The target is an archaeal CRM domain-containing protein.

Target sequence (residues cited without a prefix): MAKDRFTPITVRIGKDGITDSVVSELSDQLSKRGLVKAKANRGMLNGSSERTDAFEGLADATGSLLVHSRGNIAVFWSGRS

Starting antibody Fv (heavy chain H:, light chain L:, each numbered sequentially): VH: EVQLEQSGAELMKPGASVKISCKATGYTITDDYMEWIKQRPGHSLEWIGEIDVDDGEIYYNEKVKGKVTFTADASSNTAYMQLSSLTSEDSAVYYCARAEFPPDYWGQGTTLTVSS VL: DIELTQSPATLSVTPGDSVSLSCRASQSVGKALHWYQQKSHESPRLLIKYVSFLESGIPSRFSGSGSGTDFTLSINSVETEDFGVYFCQQDDSYSVTFGGGTKLDIK

Co-folded model of the target and the binder:
């Protein structure tokens, strides 16, 4: 798309948590871009420990690196420059 | 093309309130956080806080609690920041910015001058 | 709050010189460190995110490095359009802070 580099890339994590669909979407976006943002809807991942565990698990499932998380947002790096 | 258009300069008296608008085009403000940043002349940038426009969750810098209120109107694609009980310390340029990995698009700034 | 200390405060160079600008955090911010350029009477412009990822449209003469508490913005062969103030910013926590800036003047 003509606006892809200026359009936010966000993978949403809904009520069902980290499903196969979420893993697949994040993997697809990471194949297209070096950095991808994921956002958990409010209340889906409670507590900082639960959020950290979930985001780290998502990094493992996609073969990516968790480079930052803040609140319900995490940033993943494909590991490719 | 993403653009953030802020309302014009304001000249205010101490004790008044002011509301600064930030209209987005080229994206939908419910997709990202909107951040607000203050810059006094000759000073660095100061983070005021952010609003997750999608769910209304707001995070204020502790130093501005009670002075600042964030709102947004999804139907007009516009975010707002209200400053109350103005003092000369509030004289600054205020920016809105879209927060994607970190703030990547900034409004042009709104100059606020508070003088008696 | 995490303090970001930038040095030097002002750096005067001739076009063609290569320079390095320093940003030191009072505690580790991991890779959540970003760089901005601000020219007179303009809003800040994002240059580099997450230490080393160059933002789209930024010339390749800009690069970033570091981790934890010590970070560097490098400009290889400064051009006249590069003068202005450079800020680092961290967002490792909800305590988002900016450095004091380094002013890059052309000699």
């Amino acid at each position: 798309m003509a606006k892809d580099r200026f359009t936010p890339i966000t993978v949403r994590i809904g009520k069902d948590g980290i499903t196969d669909s979420v893993v697949s979407e994040l993997s697809d976006q990471l194949s297209k871009r070096g950095l991808v943002k994921a956002k958990a809807n409010r209340g889906m991942l409670n507590g900082s420990s639960e959020r950290t565990d979930a985001f780290e698990g998502l990094a493992d499932a996609t073969g990516s690196l968790l480079v930052h998380s803040r609140g319900n947002i995490a940033v993943f790096w494909s590991g490719r420059s | 093309e993403v653009q953030l258009e802020q309302s014009g300069a304001e000249l205010m008296k101490p004790g008044a309130s002011v509301k600064i608008s930030c209209k987005a085009t080229g994206y939908t403000i419910t997709d990202d956080y909107m951040e607000w940043i203050k810059q006094r002349p000759g000073h660095s940038l100061e983070w005021i806080g952010e609003i997750d426009v999608d769910d209304g969750e707001i995070y204020y810098n502790e130093k501005v609690k009670g002075k600042v209120t964030f709102t947004a109107d999804a139907s007009s694609n516009t975010a707002y920041m209200q400053l109350s009980s103005l003092t000369s310390e509030d004289s600054a340029v205020y920016y809105c910015a879209r927060a994607e990995f970190p703030p990547d698009y900034w409004g042009q700034g709104t100059t606020l001058t508070v003088s008696s | 709050d995490i303090e970001l200390t930038q040095s030097p405060a002002t750096l005067s160079v001739t076009p063609g010189d290569s320079v390095s600008l320093s940003c030191r955090a009072s505690q580790s911010v991991g890779k959540a460190l970003h760089w901005y350029q601000q020219k007179s009477h303009e809003s800040p412009r994002l240059l580099i995110k997450y230490v080393s990822f160059l933002e789209s449209g930024i010339p390749s003469r800009f690069s970033g490095s570091g981790s934890g508490t010590d970070f560097t913005l490098s400009i290889n062969s400064v051009e006249t359009e590069d003068f202005g103030v450079y800020f680092c910013q961290q967002d490792d926590s909800y305590s988002v802070t900016f450095g004091g800036g380094t002013k890059l003047d052309i000699k």

All structures and binding outcomes here come from a prediction model, not from measurement.

## Mutant 1

Q: What do the heavy-loop swaps H:D32->M, H:D52->Y, H:E57->A and H:A99->E do to the starting design, our first baseline?

A: The mutant ranks lower and is dropped. H:D32 and H:D52 form salt bridges with target K37 and K39, which methionine and tyrosine cannot replace. Lost charge pairing is a plausible cause, but the mutant cannot be placed reliably on the target.

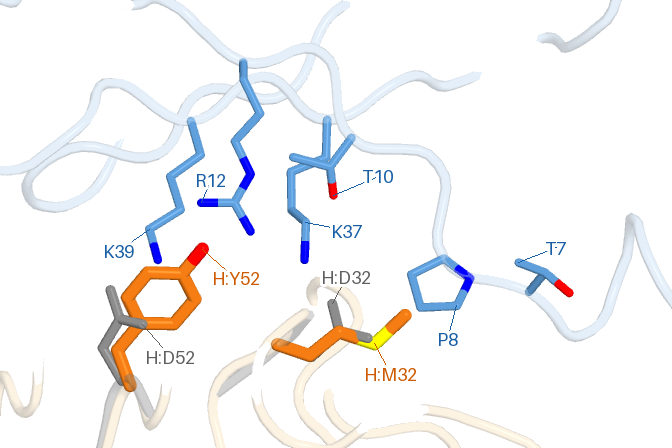
H:D52->Y and H:D32->M overlaid on the baseline pose near K37 and K39, with old side chains gray, new ones orange and target residues blue. Dashes in these pictures mark polar contacts in a single prediction; the text counts only contacts that most of the models share.

## Mutant 2

Q: How do H:E35->Y, H:E50->L, L:Y50->T and L:F53->M fare together?

A: They give a predicted loss, so the baseline stays. The heavy swaps remove salt bridges to R70, while the CDR-L2 swaps replace rings lying against H68, V75, L35 and W77. Either change could matter, and the new pose is too uncertain to interpret.

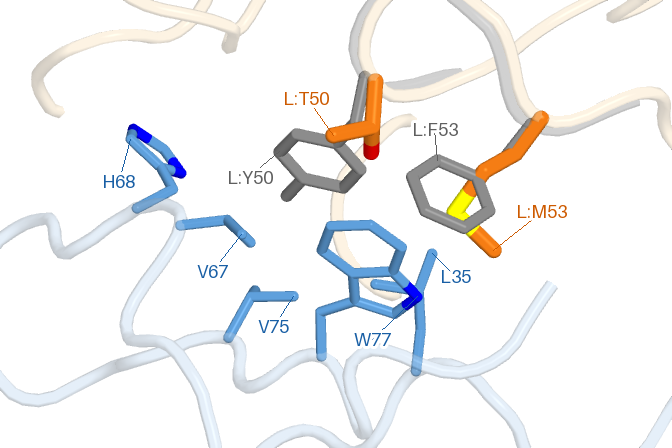
L:Y50->T and L:F53->M overlaid on the baseline pose beside L35, H68, V75 and W77.

## Mutant 3

Q: What follows from H:D32->N, H:E100->D, L:D92->K and L:S93->Q?

A: The rank is about unchanged, and none is kept. H:N32 gives up the K37 salt bridge, but H:D100 in CDR-H3 picks it up as the pose shifts, perhaps compensating. The new CDR-L3 residues hardly engage the target.

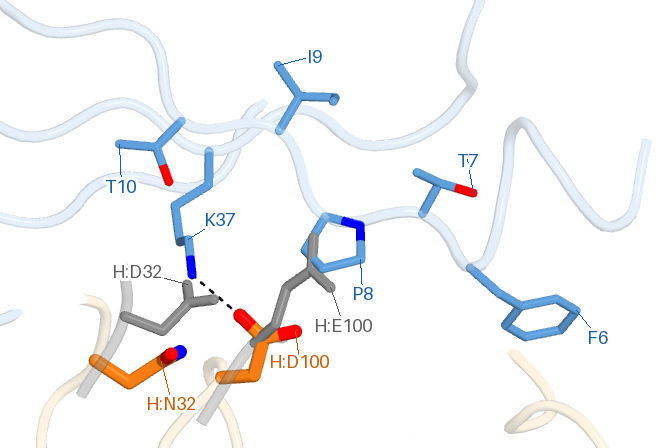
H:E100->D and H:D32->N near P8, I9 and K37.

## Mutant 4

Q: What about H:D32->E with the CDR-L3 swaps L:D92->K, L:Y94->R and L:V96->D?

A: This mutant ranks higher and becomes the baseline. Where L:V96 only grazes R70, L:D96 forms a salt bridge. H:E32 retains the K37 bridge, and L:K92 stays peripheral. L:R94 loses the tyrosine's hydrogen bond to G71 and puts a like charge beside R70. The added acid may outweigh that cost, though no swap is tested alone.

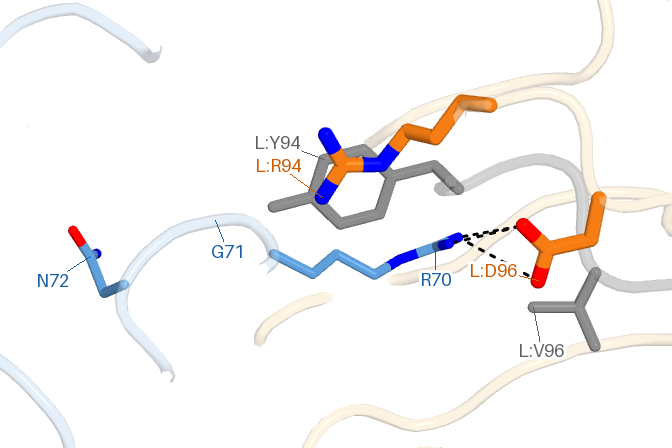
L:Y94->R and L:V96->D near R70, G71 and N72.

## Mutant 5

Q: Does H:D52->Q in CDR-H2 change the ranking?

A: Hardly, so the aspartate stays. Glutamine trades the K39 salt bridge for a hydrogen bond to N72, while the H:D31 backbone bonds to K39. These polar contacts may offset the missing charge.

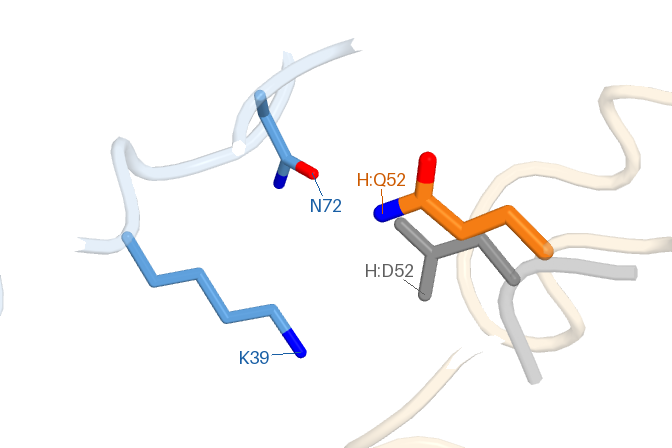
H:D52->Q beside K39 and N72.

## Mutant 6

Q: What does L:S56->T do in CDR-L2?

A: It ranks about level and is set aside. Serine rests against K3, whereas threonine just brushes D4, suggesting that either small hydroxyl side chain suits the target's N-terminal loop.

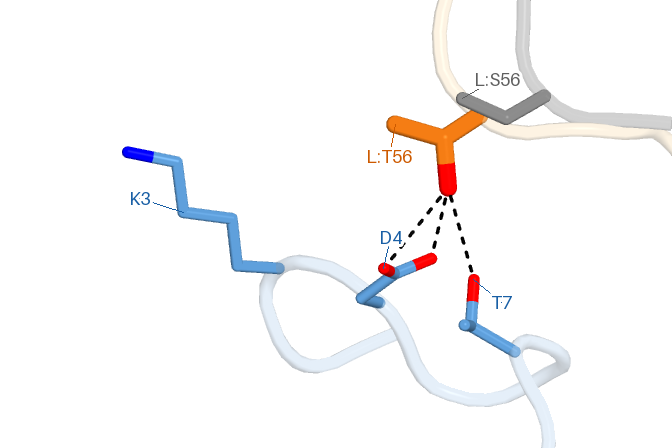
L:S56->T near K3, D4 and T7.

## Mutant 7

Q: Where do H:D54->E, L:K31->M, L:S52->M and L:S93->E leave the design?

A: They bring a predicted gain, and all enter the baseline. In CDR-H2, the longer H:E54 forms salt bridges with R12 and K39, which aspartate scarcely reaches in the previous baseline. L:M31 and L:M52 add nonpolar packing on V67 and W77, respectively, while L:E93 makes no lasting contact. Both charge pairing and packing may contribute.

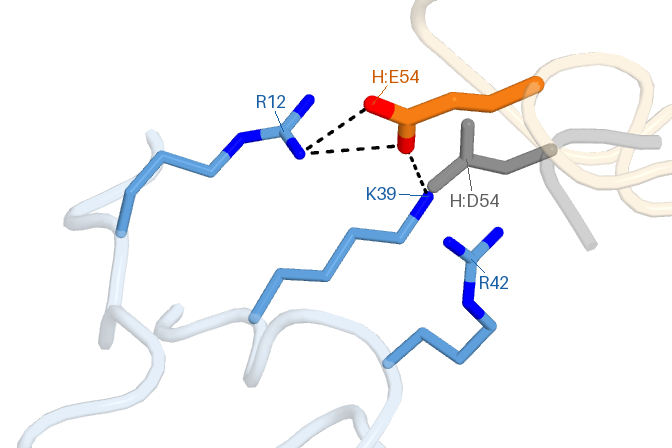
H:D54->E near R12, K39 and R42.

## Mutant 8

Q: What happens with H:D52->E, H:F101->Y, L:Y50->G and L:D96->K?

A: The design ranks lower, and the baseline holds. Glycine removes the L:Y50 ring from V67, H68 and V75, and L:K96 faces R70 with a like charge instead of a salt bridge. H:E52 loses K39, while H:Y101 moves from R70 and I73 to H68 and V75. Several of these changes could be costly.

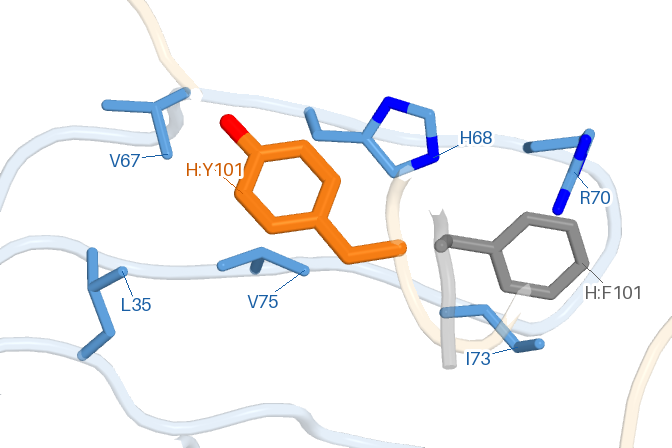
H:F101->Y among H68, R70, I73 and V75.

## Mutant 9

Q: How does the set H:E54->D, H:E100->L, H:F101->R and L:F53->Y compare?

A: It is a predicted loss and is discarded. H:D54 keeps its bridges this time, and L:Y53 keeps its packing while adding a hydrogen bond to W77. The H:L100 backbone bonds to K37. Suspicion falls on H:R101, which replaces a CDR-H3 ring against I73 with positive charge near R70, but its effect is not isolated.

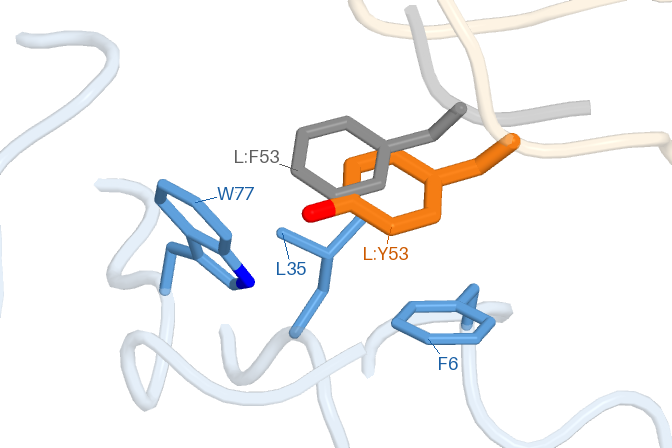
L:F53->Y beside F6, L35 and W77.

## Mutant 10

Q: What is the effect of L:F53->I alone?

A: It roughly ties with the baseline and is not adopted. Isoleucine still covers F6 and L35 but loses W77. L:M31 now meets W77, possibly making up the difference.

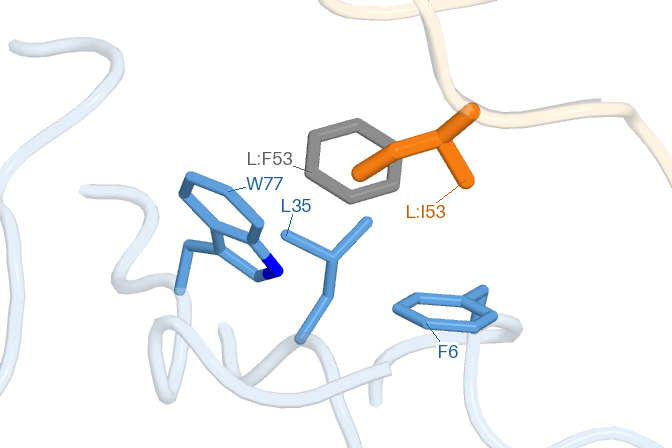
L:F53->I near F6, L35 and W77.

## Mutant 11

Q: What comes of H:Y33->H, H:E100->P, L:F53->L and L:D96->T?

A: There is no clear predicted change, and the baseline stands. H:H33 keeps I73 but drops the N72 hydrogen bond, H:P100 remains marginal, L:L53 loses F6, and L:T96 gives up the R70 bridge. New contacts, including a bridge from H:D55 to K39, may compensate. The acid at L:96 thus appears dispensable in this combination.

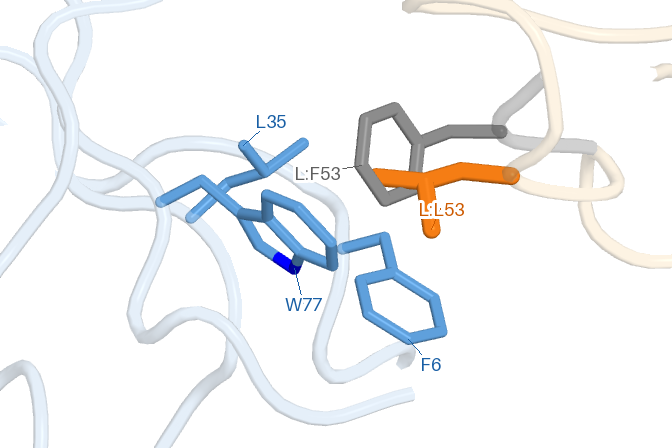
L:F53->L beside F6, L35 and W77.

## Mutant 12

Q: How do H:E32->S, H:F101->W, L:A32->S and L:D96->F rank?

A: They rank lower and are left behind. H:S32 and L:F96 cannot form salt bridges with K37 and R70, although H:E100 takes over at K37. L:S32 gains a hydrogen bond to H68, but the L:D91 backbone loses its bonds to H68 and R70. The bulkier H:W101 settles on P8, K37 and V75, so disruption around R70 is a reasonable guess.

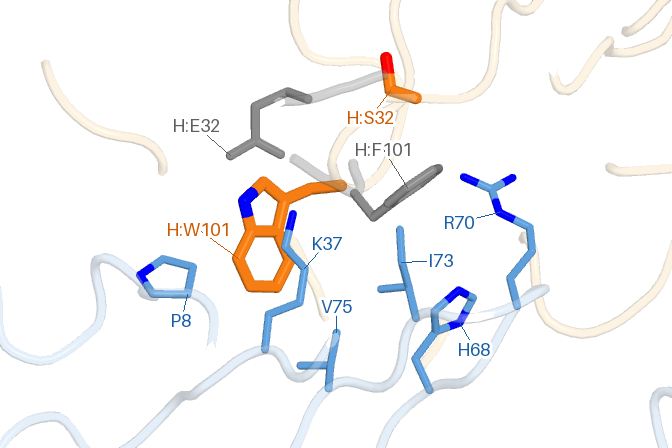
H:F101->W and H:E32->S near P8, K37, R70 and V75.

## Mutant 13

Q: What results from H:Y33->P, H:E100->A, L:F53->L and L:D91->G?

A: A predicted loss results, leaving the baseline in place. The pose shifts, H:P33 lacks the N72 hydrogen bond, and L:L53 holds only L35. L:G91 preserves the backbone bonds but no longer packs against H68. New contacts from H:A100 to F6 and K37 apparently fail to repay these losses.

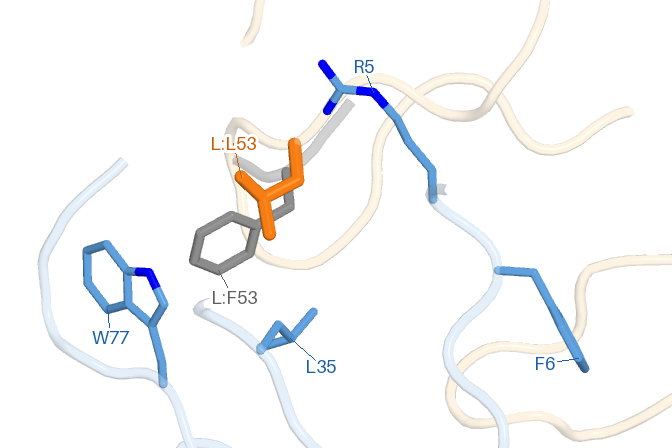
L:F53->L near R5, F6, L35 and W77.

## Mutant 14

Q: What do the light-loop swaps L:A32->F, L:Y50->R, L:F53->L and L:K92->R do?

A: The mutant ranks far lower and is rejected. No dependable pose emerges, so explanations are tentative. Phenylalanine may crowd H68 where alanine fits, and L:R50 replaces a ring covering V67, H68 and V75 with positive charge near an already basic surface.

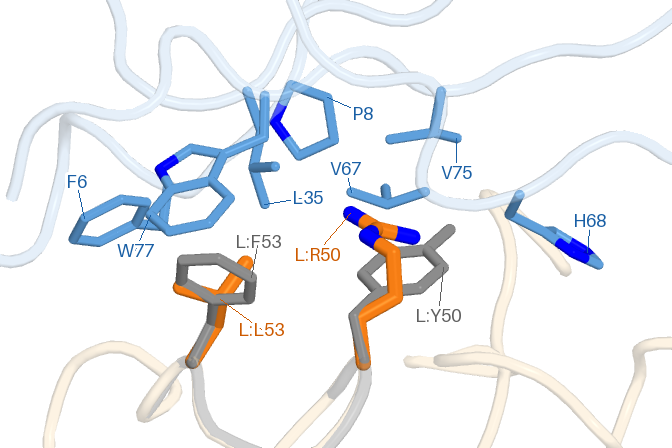
L:Y50->R and L:F53->L overlaid on the baseline pose near L35, V67, H68, V75 and W77.

## Mutant 15

Q: How does L:F53->M fare by itself?

A: It ranks higher and becomes the baseline. Methionine touches the same F6, L35 and W77, so its partners alone do not explain the gain. Its flexibility may let the interface settle, as H:E50, H:E100 and H:F101 gain packing while L:A32 loses H68. Mutant 2 also contains this swap, showing that a losing combination need not condemn each member.

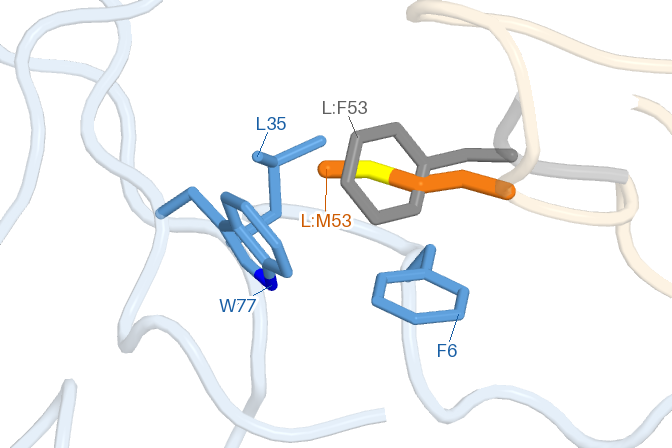
L:F53->M beside F6, L35 and W77.

## Mutant 16

Q: What does L:M53->N do at the same position?

A: It produces a predicted loss, so methionine stays. Asparagine retains only L35, and neighboring CDR-L2 contacts with A2 and D4 disappear. It is probably too short and polar for a patch that accepts phenylalanine, isoleucine and methionine.

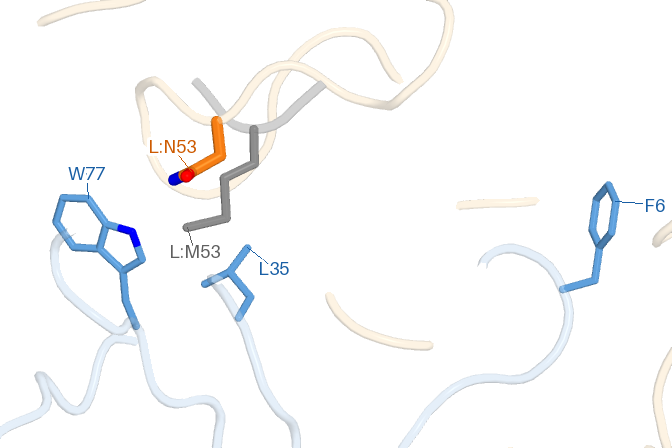
L:M53->N near F6, L35 and W77.

## What the predictions favor

The best design is mutant 15, which also carries the swaps of mutants 4 and 7 and ranks far higher than the start.

Final sequence: VH: EVQLEQSGAELMKPGASVKISCKATGYTITDEYMEWIKQRPGHSLEWIGEIDVEDGEIYYNEKVKGKVTFTADASSNTAYMQLSSLTSEDSAVYYCARAEFPPDYWGQGTTLTVSS VL: DIELTQSPATLSVTPGDSVSLSCRASQSVGMALHWYQQKSHESPRLLIKYVMMLESGIPSRFSGSGSGTDFTLSINSVETEDFGVYFCQQDKERSDTFGGGTKLDIK

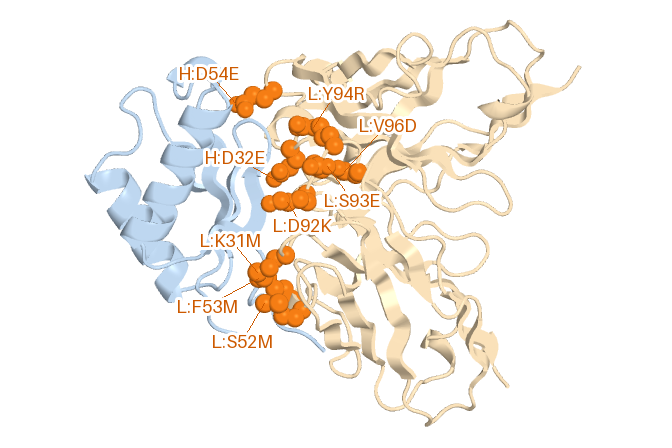
The final complex, with the target pale blue, the binder pale orange and side chains that differ from the start as orange spheres.

The predictions favor acids facing the target's basic residues: H:E32 at K37, H:D52 and H:E54 around K39 and R12, H:D55 and H:E57 at R42, and H:E50 and L:D96 at R70. An individual bridge can be spared, apparently when other contacts replace it.

They also favor covering the nonpolar surface, with rings at H:Y33, H:F101 and L:Y50 over I73, H68 and V75, and methionines at L:31, L:52 and L:53 around W77. The evidence is cleanest at L:53, where single swaps put flexible, hydrophobic methionine first and polar asparagine last.

Avoid a short polar residue there. Less certainly, since these swaps come in groups, avoid removing several salt bridges at once, stripping the L:Y50 ring, adding bulk at L:32, or placing positive charge at L:96 or H:101.